A tyrosine in the C-terminal loop of the target, a bacterial nuclear transport factor 2 family protein, stands out in the site addressed here. Alongside it lie a cluster of phenylalanines and one face of a helix. The binder is a 116-residue nanobody, numbered sequentially rather than by an antibody scheme.

Target sequence: MNRDTWVRDLFRCVDAKDSDGWLEFLAPDACFRFGNGAVFEGKSAIREAVTGFFASISSLRHELAETWNHPGSVICRGEVTYTRLDGSTLTIPFVNVLKLDGSLIGDYLIYADTSELYSPSTG

Starting binder sequence: QVQLQESGGGLVQPGGSLRLSCAASGDTSSIILVGWYRQSPGKQRELVATISPLVGANHVYSVKGRFTISRENAKNAWYLQMNSLKPEDTGVYYCHALLYSGEQSWGQGTQVTVSS

Folding the sequences together gives this model.
């Protein structure tokens, strides 16, 4: 599979809040961590955490700026715009480090400063 | 569907410490985000800290390094450890929960007064 197409398909799933489609990119025993959050191991635990996160926001959209392809890993960076439940937005930079286990993701690491994500907006 | 009860507020001298507790009852398995807010007289309620399983704990700059939000692993309870308290931390502290349904729940508040 072309890595550019693979990365776009991955983020299409994320931006659609398609947890089932997104999880097909992950190995059965994958590890997932978002910033300072907990480490989640295995698809069942990851699904529960991610669906909770998706429910805490109205929508999200990633704009990819650069992708670096290495043997056994993919690194992506860009900006993500979150739309909060009240309709206000937050746009922040992000980096994903995706460590591969064969053709599937074994370690899914997200780096972004979400400290303002749940702050009320006065508009 | 979720009821929140805060406790642990009180009167404390500057530099002192308090630990606030938030106990949840009802449909607690649907809680996806918990936050602590505070309100001084005549001011808007402001966020102090949040915690969720996925993104972890976050604190506003004015309390970072002094306050710590945490959760109780064995119970549906959350804490706000407040150290090095200052007079400007005075206010009513509210626990807040966001549920999977989009429903929000607030506690009734607990008073924290920092005064010599």
């Amino acid at each position: 599979m072309n890595r550019d197409t693979w990365v776009r398909d991955l983020f299409r799933c994320v931006d659609a809040k398609d947890s089932d489609g997104w999880l097909e990119f992950l190995a059965p025993d994958a590890c997932f961590r978002f910033g300072n959050g907990a480490v989640f191991e295995g698809k069942s635990a990851i699904r529960e955490a991610v669906t909770g996160f998706f429910a805490s926001i109205s929508s999200l959209r990633h704009e990819l700026a650069e992708t670096w392809n290495h043997p056994g890993s993919v690194i992506c960076r860009g900006e993500v715009t979150y739309t909060r439940l009240d309709g206000s937005t937050l746009t922040i930079p992000f980096v994903n480090v995706l460590k591969l286990d064969g053709s599937l993701i074994g370690d899914y690491l997200i780096y972004a400063d979400t400290s303002e994500l749940y702050s009320p907006s006065t508009g | 569907q979720v009821q929140l009860q805060e406790s642990g507020g009180g009167l404390v001298q500057p530099g002192g410490s308090l630990r606030l507790s938030c106990a949840a009852s009802g449909d607690t398995s649907s809680i996806i985000l918990v936050g602590w807010y505070r309100q001084s007289p005549g001011k808007q309620r402001e966020l102090v800290a949040t915690i969720s399983p996925l993104v972890g704990a976050n604190h506003v700059y004015s309390v970072k390094g002094r306050f710590t939000i945490s959760r109780e692993n064995a119970k549906n309870a959350w804490y706000l450890q407040m150290n090095s308290l200052k007079p400007e931390d005075t206010g009513v502290y509210y626990c807040h929960a966001l549920l999977y349904s989009g429903e929000q729940s607030w506690g009734q508040g607990t008073q924290v007064t920092v005064s010599s």

All structures and outcomes reflect a computational model's view of the interface, not laboratory measurement. Each candidate carries mutations in the binder and is compared with the template, the best design up to that point.

The first candidate, L33I, alters a CDR1 leucine that rests against target Tyr118. The binder bearing L33I is predicted to underperform the template. Ile33 still touches Tyr118, so the contacts do not explain the difference.

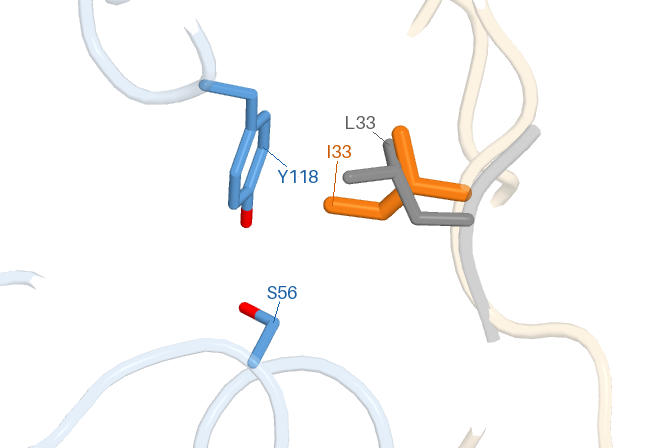
L33I near target Ser56 and Tyr118, with the old side chain in gray, the new one in orange and target residues in blue. Only one of the repeated predictions is pictured each time, with dashes for its possible hydrogen bonds; only those that persist from model to model count as bonds in the text.

G56R replaces a CDR2 glycine that only grazes target Gly37. With this mutation, the complex is expected to form far less readily. The model finds no reliable binding arrangement, perhaps because the loop needs glycine's flexibility or has no room for arginine.

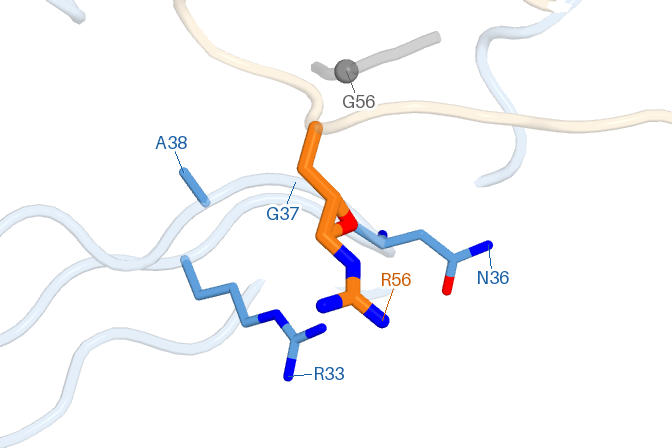
G56R with target Arg33, Asn36, Gly37 and Ala38.

V55A shortens a CDR2 valine that contacts target Phe34 and Phe53. Introducing it sharply lowers the predicted affinity. The binder's placement becomes uncertain, and a lone methyl group plausibly covers too little of the two aromatic rings.

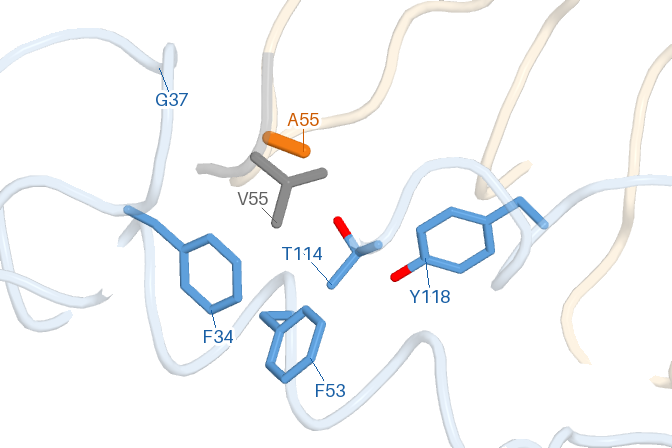
V55A with target Phe34, Phe53, Thr114 and Tyr118.

L33M puts methionine in place of the leucine beside target Tyr118. Carrying it, the design is predicted to be a much weaker binder than the template. No dependable complex emerges, so there are no contacts to show why so mild a substitution costs so much.

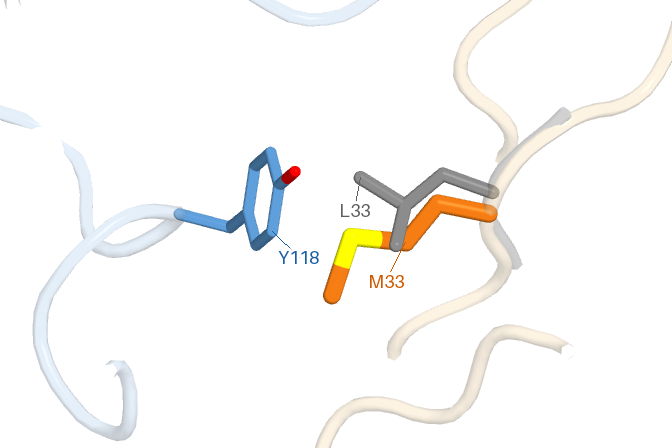
L33M beside target Tyr118.

L33F+V55L enlarges both the leucine on target Tyr118 and the valine on target Phe34 and Phe53. According to the model, the pair likely diminishes binding. Phe33 keeps the Tyr118 contact, Leu55 adds one, and binder Tyr37 gains a hydrogen bond to the Tyr118 backbone. However, binder Ile32 loses target Ala55 and binder Leu54 loses target Val50, suggesting a shift away from the helix that this candidate cannot assign to either mutation.

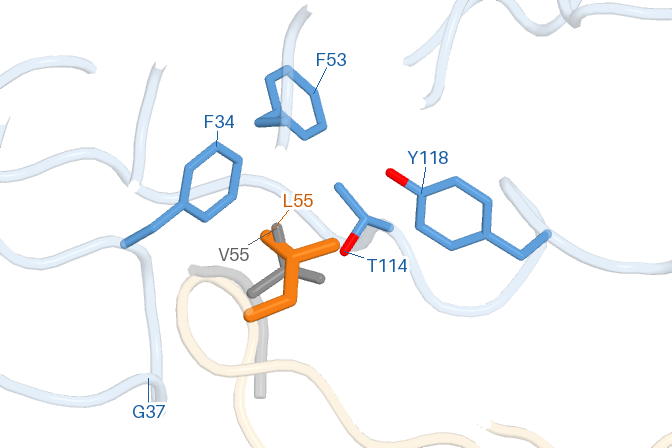
V55L, one of the two mutations, with target Phe34, Phe53, Thr114 and Tyr118.

L98V trims a CDR3 leucine that lies against target Ser56 and Leu85. For this variant, predicted binding deteriorates. The model cannot place the binder with confidence, and valine may be too short to reach those residues.

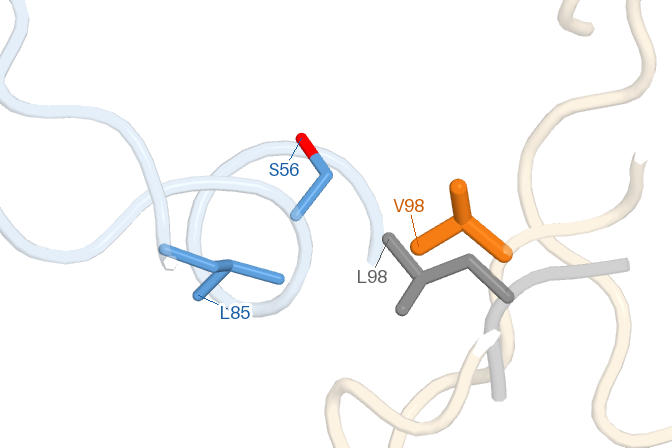
L98V with target Ser56 and Leu85.

I32K brings a positive charge to a CDR1 position where isoleucine touches Ala55 and Ser56 of the target helix. The binder bearing I32K falls far below the template in the prediction. It has no well-defined docking, possibly because this uncharged patch cannot compensate lysine for the water it would shed.

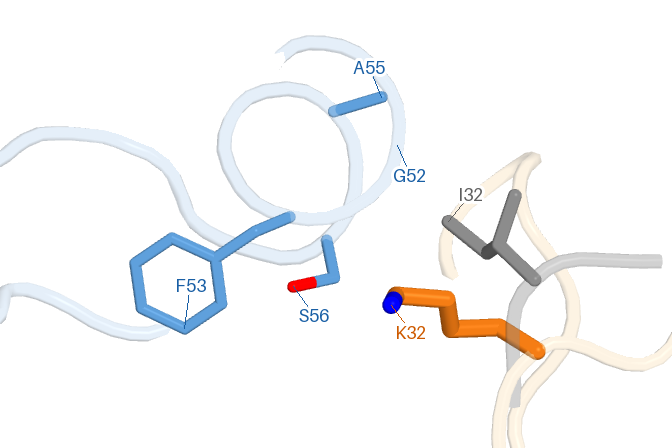
I32K with target Gly52, Phe53, Ala55 and Ser56.

L54I alters the CDR2 leucine that sits among target Phe32, Phe34, Ala49, Val50 and Phe53. If the binder undergoes L54I, the complex is expected to form more readily. Ile54 keeps the same partners, and framework Leu47 of the binder now touches target Pro120. Isoleucine preserves size and hydrophobicity, so a subtle change in fit may be responsible. This candidate becomes the template.

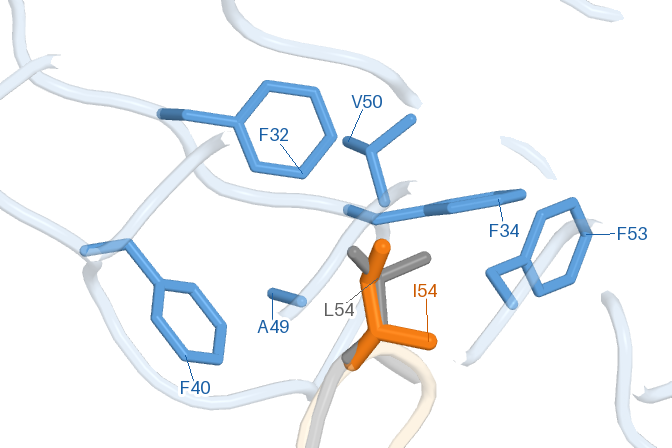
L54I with target Phe32, Phe34, Phe40, Ala49, Val50 and Phe53.

I54Y+N58P replaces the isoleucine in that hydrophobic pocket and a CDR2 asparagine that contacts target Ser115. Introducing the pair greatly lowers the modelled affinity. No convincing complex is obtained. Tyrosine could overfill the pocket, or proline could distort the loop, and the two effects cannot be separated.

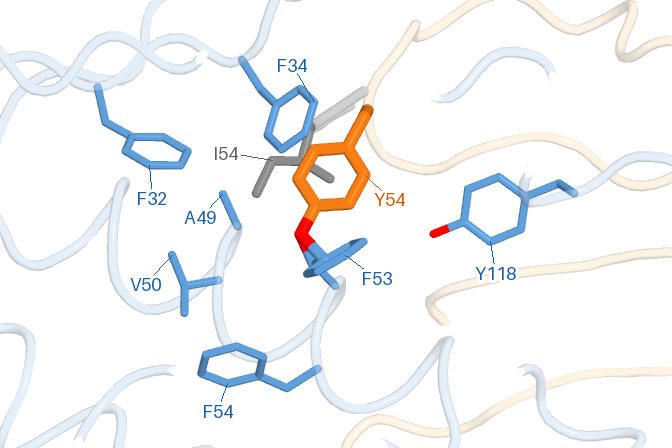
I54Y, one of the two mutations, with target Phe32, Phe34, Val50, Phe53 and Phe54.

P53M removes a CDR2 proline that touches target Phe40 and forms a backbone-to-backbone hydrogen bond with target Ala38. Carrying P53M, the design is predicted to be a weaker binder than the template. Met53 retains Phe40 but loses the hydrogen bond, which suggests that proline's rigidity helps shape the loop.

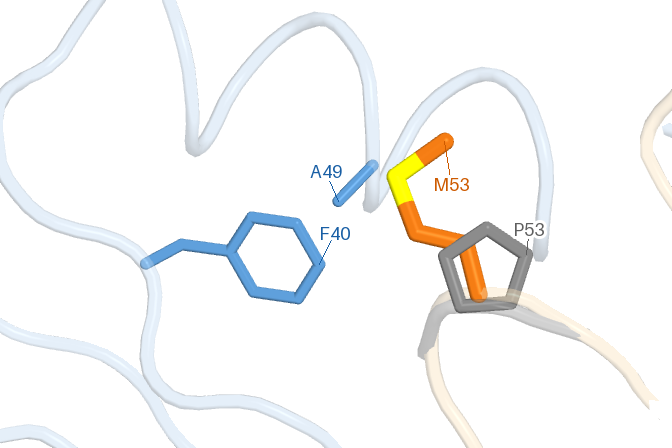
P53M with target Phe40 and Ala49.

N58T+Y100E changes the asparagine on target Ser115 and a CDR3 tyrosine that lies over target Thr51 and Gly52, with a hydrogen bond to the backbone of target Glu48. From what the model says, the pair likely weakens binding. Thr58 still meets Ser115, whereas Glu100 merely brushes target Ala55. A negative charge near Glu48 may be unfavorable, although neither mutation is isolated.

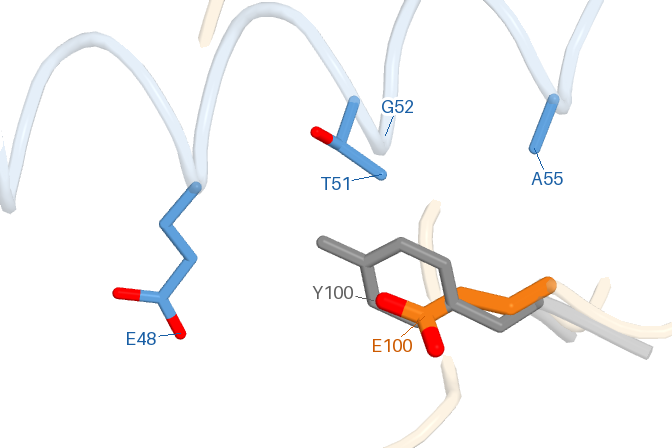
Y100E, one of the two mutations, with target Glu48, Thr51, Gly52 and Ala55.

V55L, now on its own, lengthens the valine on target Phe34 and Phe53. For this variant, predicted binding improves. Leu55 keeps both rings and also reaches target Thr114 and Tyr118, apparently bridging the phenylalanine cluster and the C-terminal loop. In the binder's framework, Tyr37 gains a hydrogen bond to the Tyr118 backbone and takes over the Pro120 contact from Leu47, which now touches Tyr118. The result implicates Phe33 in the earlier L33F+V55L outcome, though the templates differ at position 54. V55L is carried forward with L54I.

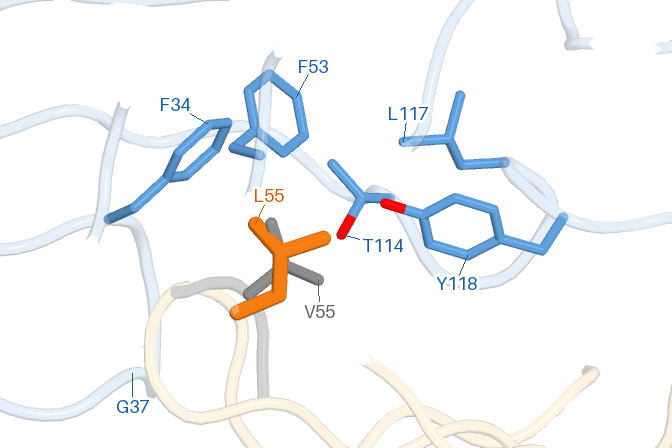
V55L with target Phe34, Phe53, Thr114, Leu117 and Tyr118.

Y100G deletes the CDR3 ring, which in this template rests on target Gly52. The binder bearing Y100G is predicted to perform much like the template, which stays in place. Gly100 makes only glancing contact with target Ala55, so the ring appears to contribute little here.

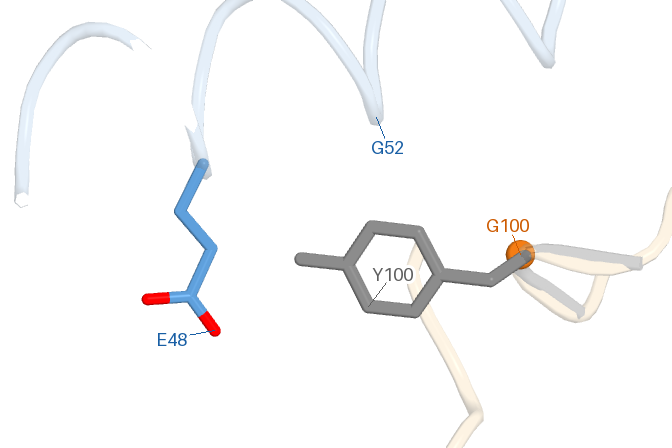
Y100G with target Glu48 and Gly52.

I54F+N58Y places aromatic rings at the binder's pocket position and at the asparagine beside target Ser115. With both mutations, the complex is expected to form much less readily. The new residues keep their predecessors' partners, and binder Leu98 gains target Tyr118. However, binder Leu47 and Thr50 both lose Tyr118, and Leu47 also loses target Ser119. Extra bulk at either position may lever the binder away from the C-terminal loop.

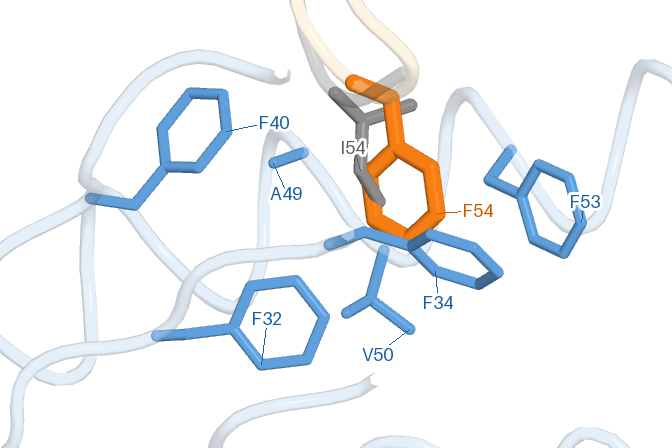
I54F, one of the two mutations, with target Phe32, Phe34, Phe40, Val50 and Phe53.

T50W+I54G enlarges a CDR2 threonine that touches target Tyr118 and removes the side chain from the phenylalanine-lined pocket. Introducing the pair severely reduces the predicted affinity. The model settles on no trustworthy arrangement. An emptied pocket and crowding at Tyr118 are both plausible causes.

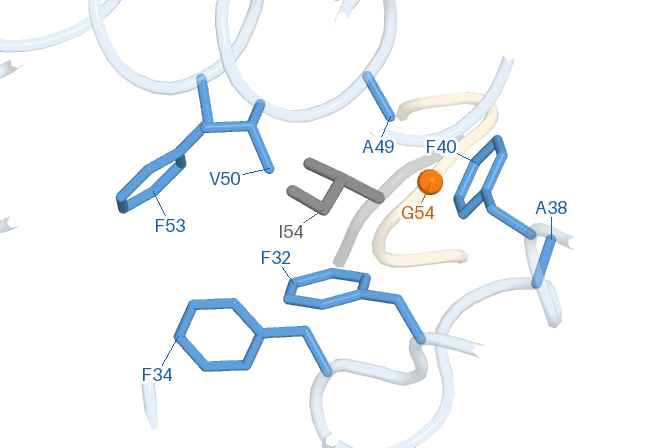
I54G, with the variant laid onto the earlier design's pose, among target Phe32, Phe34, Ala49, Val50 and Phe53.

L33K+Y100F changes the leucine on target Tyr118 and takes the hydroxyl off the tyrosine on target Gly52. Carrying both, the design is predicted to bind about as well as the template, and neither is kept. Lys33 still lies against Tyr118, presumably through its hydrocarbon stem, while Phe100 covers target Thr51 and Gly52. The contacts do not reveal why lysine is tolerated in this pair when isoleucine and methionine alone were not.

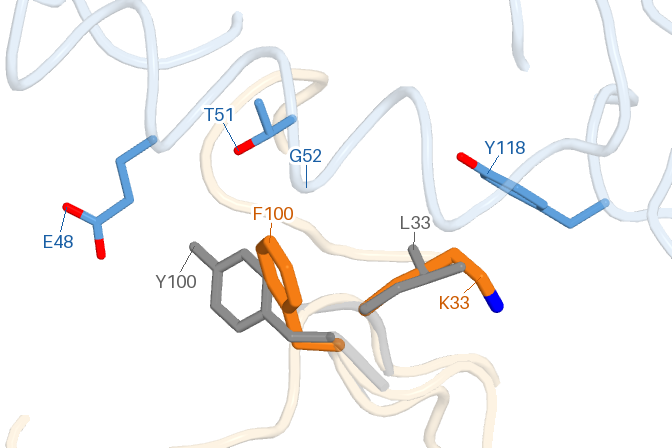
L33K+Y100F with target Glu48, Thr51, Gly52 and Tyr118.

I32N+L33Y alters neighboring CDR1 residues, the isoleucine now on target Gly52 and Ala55 and the leucine on target Tyr118. According to the model, the pair likely diminishes binding substantially. Tyr33 keeps Tyr118, and Asn32 forms a hydrogen bond to the Gly52 backbone but loses Ala55. The polar bond may be a poor substitute for hydrophobic contact, though Tyr33 could share the responsibility.

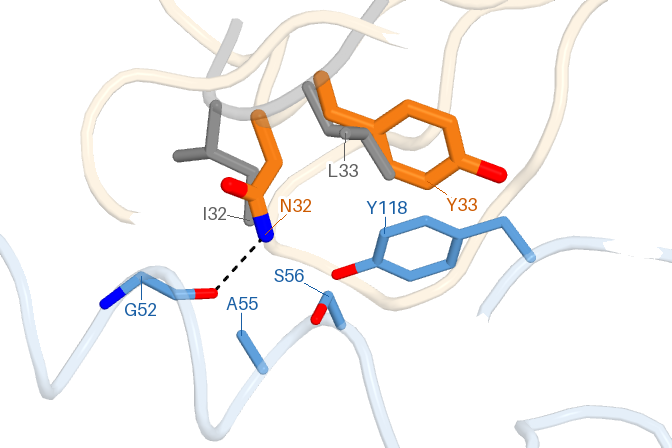
I32N+L33Y with target Gly52, Ala55, Ser56 and Tyr118.

I32E puts a negative charge in place of the same isoleucine on target Gly52 and Ala55. For this variant, predicted binding deteriorates steeply. Glu32 keeps only Gly52, binder Leu47 and Thr50 lose target Tyr118, and binder Leu98 loses target Leu85. Together with the lysine and asparagine variants, this suggests that the helix face needs a nonpolar partner.

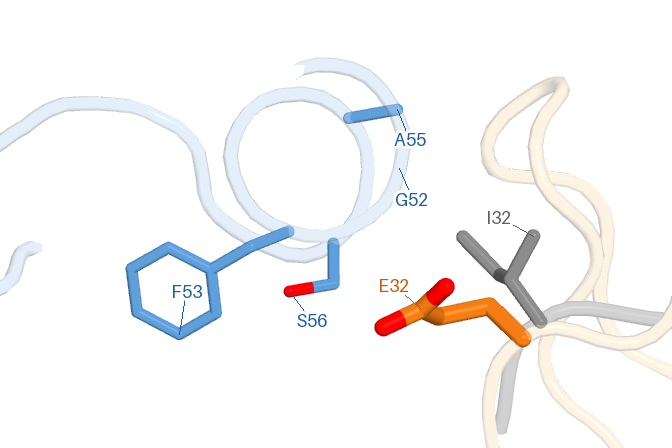
I32E with target Gly52, Phe53, Ala55 and Ser56.

I54L+G102R restores leucine to the phenylalanine-lined pocket and replaces a CDR3 glycine that has no steady target contact. The binder bearing both is predicted to outperform the template, and replaces it. Leu54 keeps the same pocket partners. Arg102 lies against target Leu85 and forms hydrogen bonds to the backbone of target Ala55 and Ile57, at the end of the helix. These additions may outweigh its proximity to the like-charged target Lys17 and the loss of the bond between binder Pro53 and target Ala38, but neither mutation is tested alone on this template.

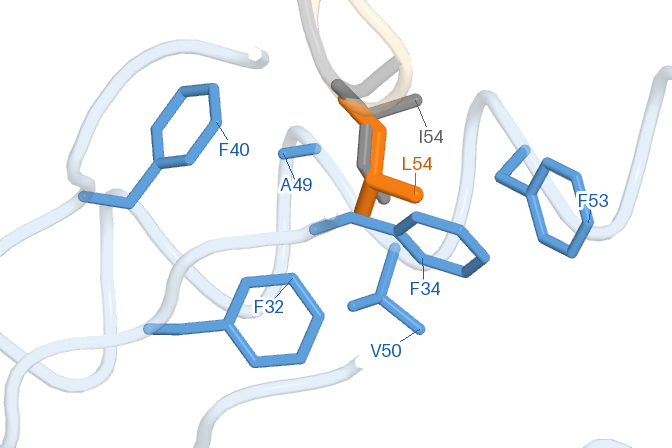
I54L, one of the two mutations, with target Phe32, Phe34, Phe40, Ala49, Val50 and Phe53.

This candidate is the best design overall. Because position 54 has returned to leucine, it differs from the start only by V55L+G102R. Its interface is modelled with confidence, and its predicted binding is far better than that of the starting design.

Final binder sequence: QVQLQESGGGLVQPGGSLRLSCAASGDTSSIILVGWYRQSPGKQRELVATISPLLGANHVYSVKGRFTISRENAKNAWYLQMNSLKPEDTGVYYCHALLYSREQSWGQGTQVTVSS

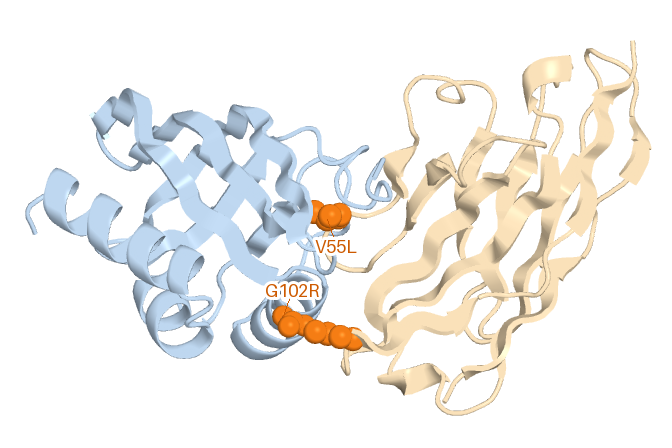
The final complex, with the target in pale blue, the binder in pale orange and the side chains that differ from the start as orange spheres.

The predictions favor a binder with medium-sized aliphatic side chains on the target's phenylalanine cluster: leucine or isoleucine at binder position 54, and leucine at 55, long enough to reach target Tyr118. Binder Leu33, Leu47 and Thr50 surround that tyrosine, and Tyr37 forms a hydrogen bond to its backbone. Along the target helix, the predictions favor Ile32 and Leu98, and the best design adds Arg102 for backbone hydrogen bonds at the helix end. Binder position 100 tolerates glycine or an aromatic ring, while Pro53 and Gly56 are best retained.

The predictions disfavor charge at binder position 32, shorter side chains at 55 or 98, and isoleucine or methionine at 33. On evidence from paired mutations only, they also argue against aromatic rings at 33 or 54, glycine at 54, asparagine at 32, tryptophan at 50, glutamate at 100 and the replacements tried for Asn58.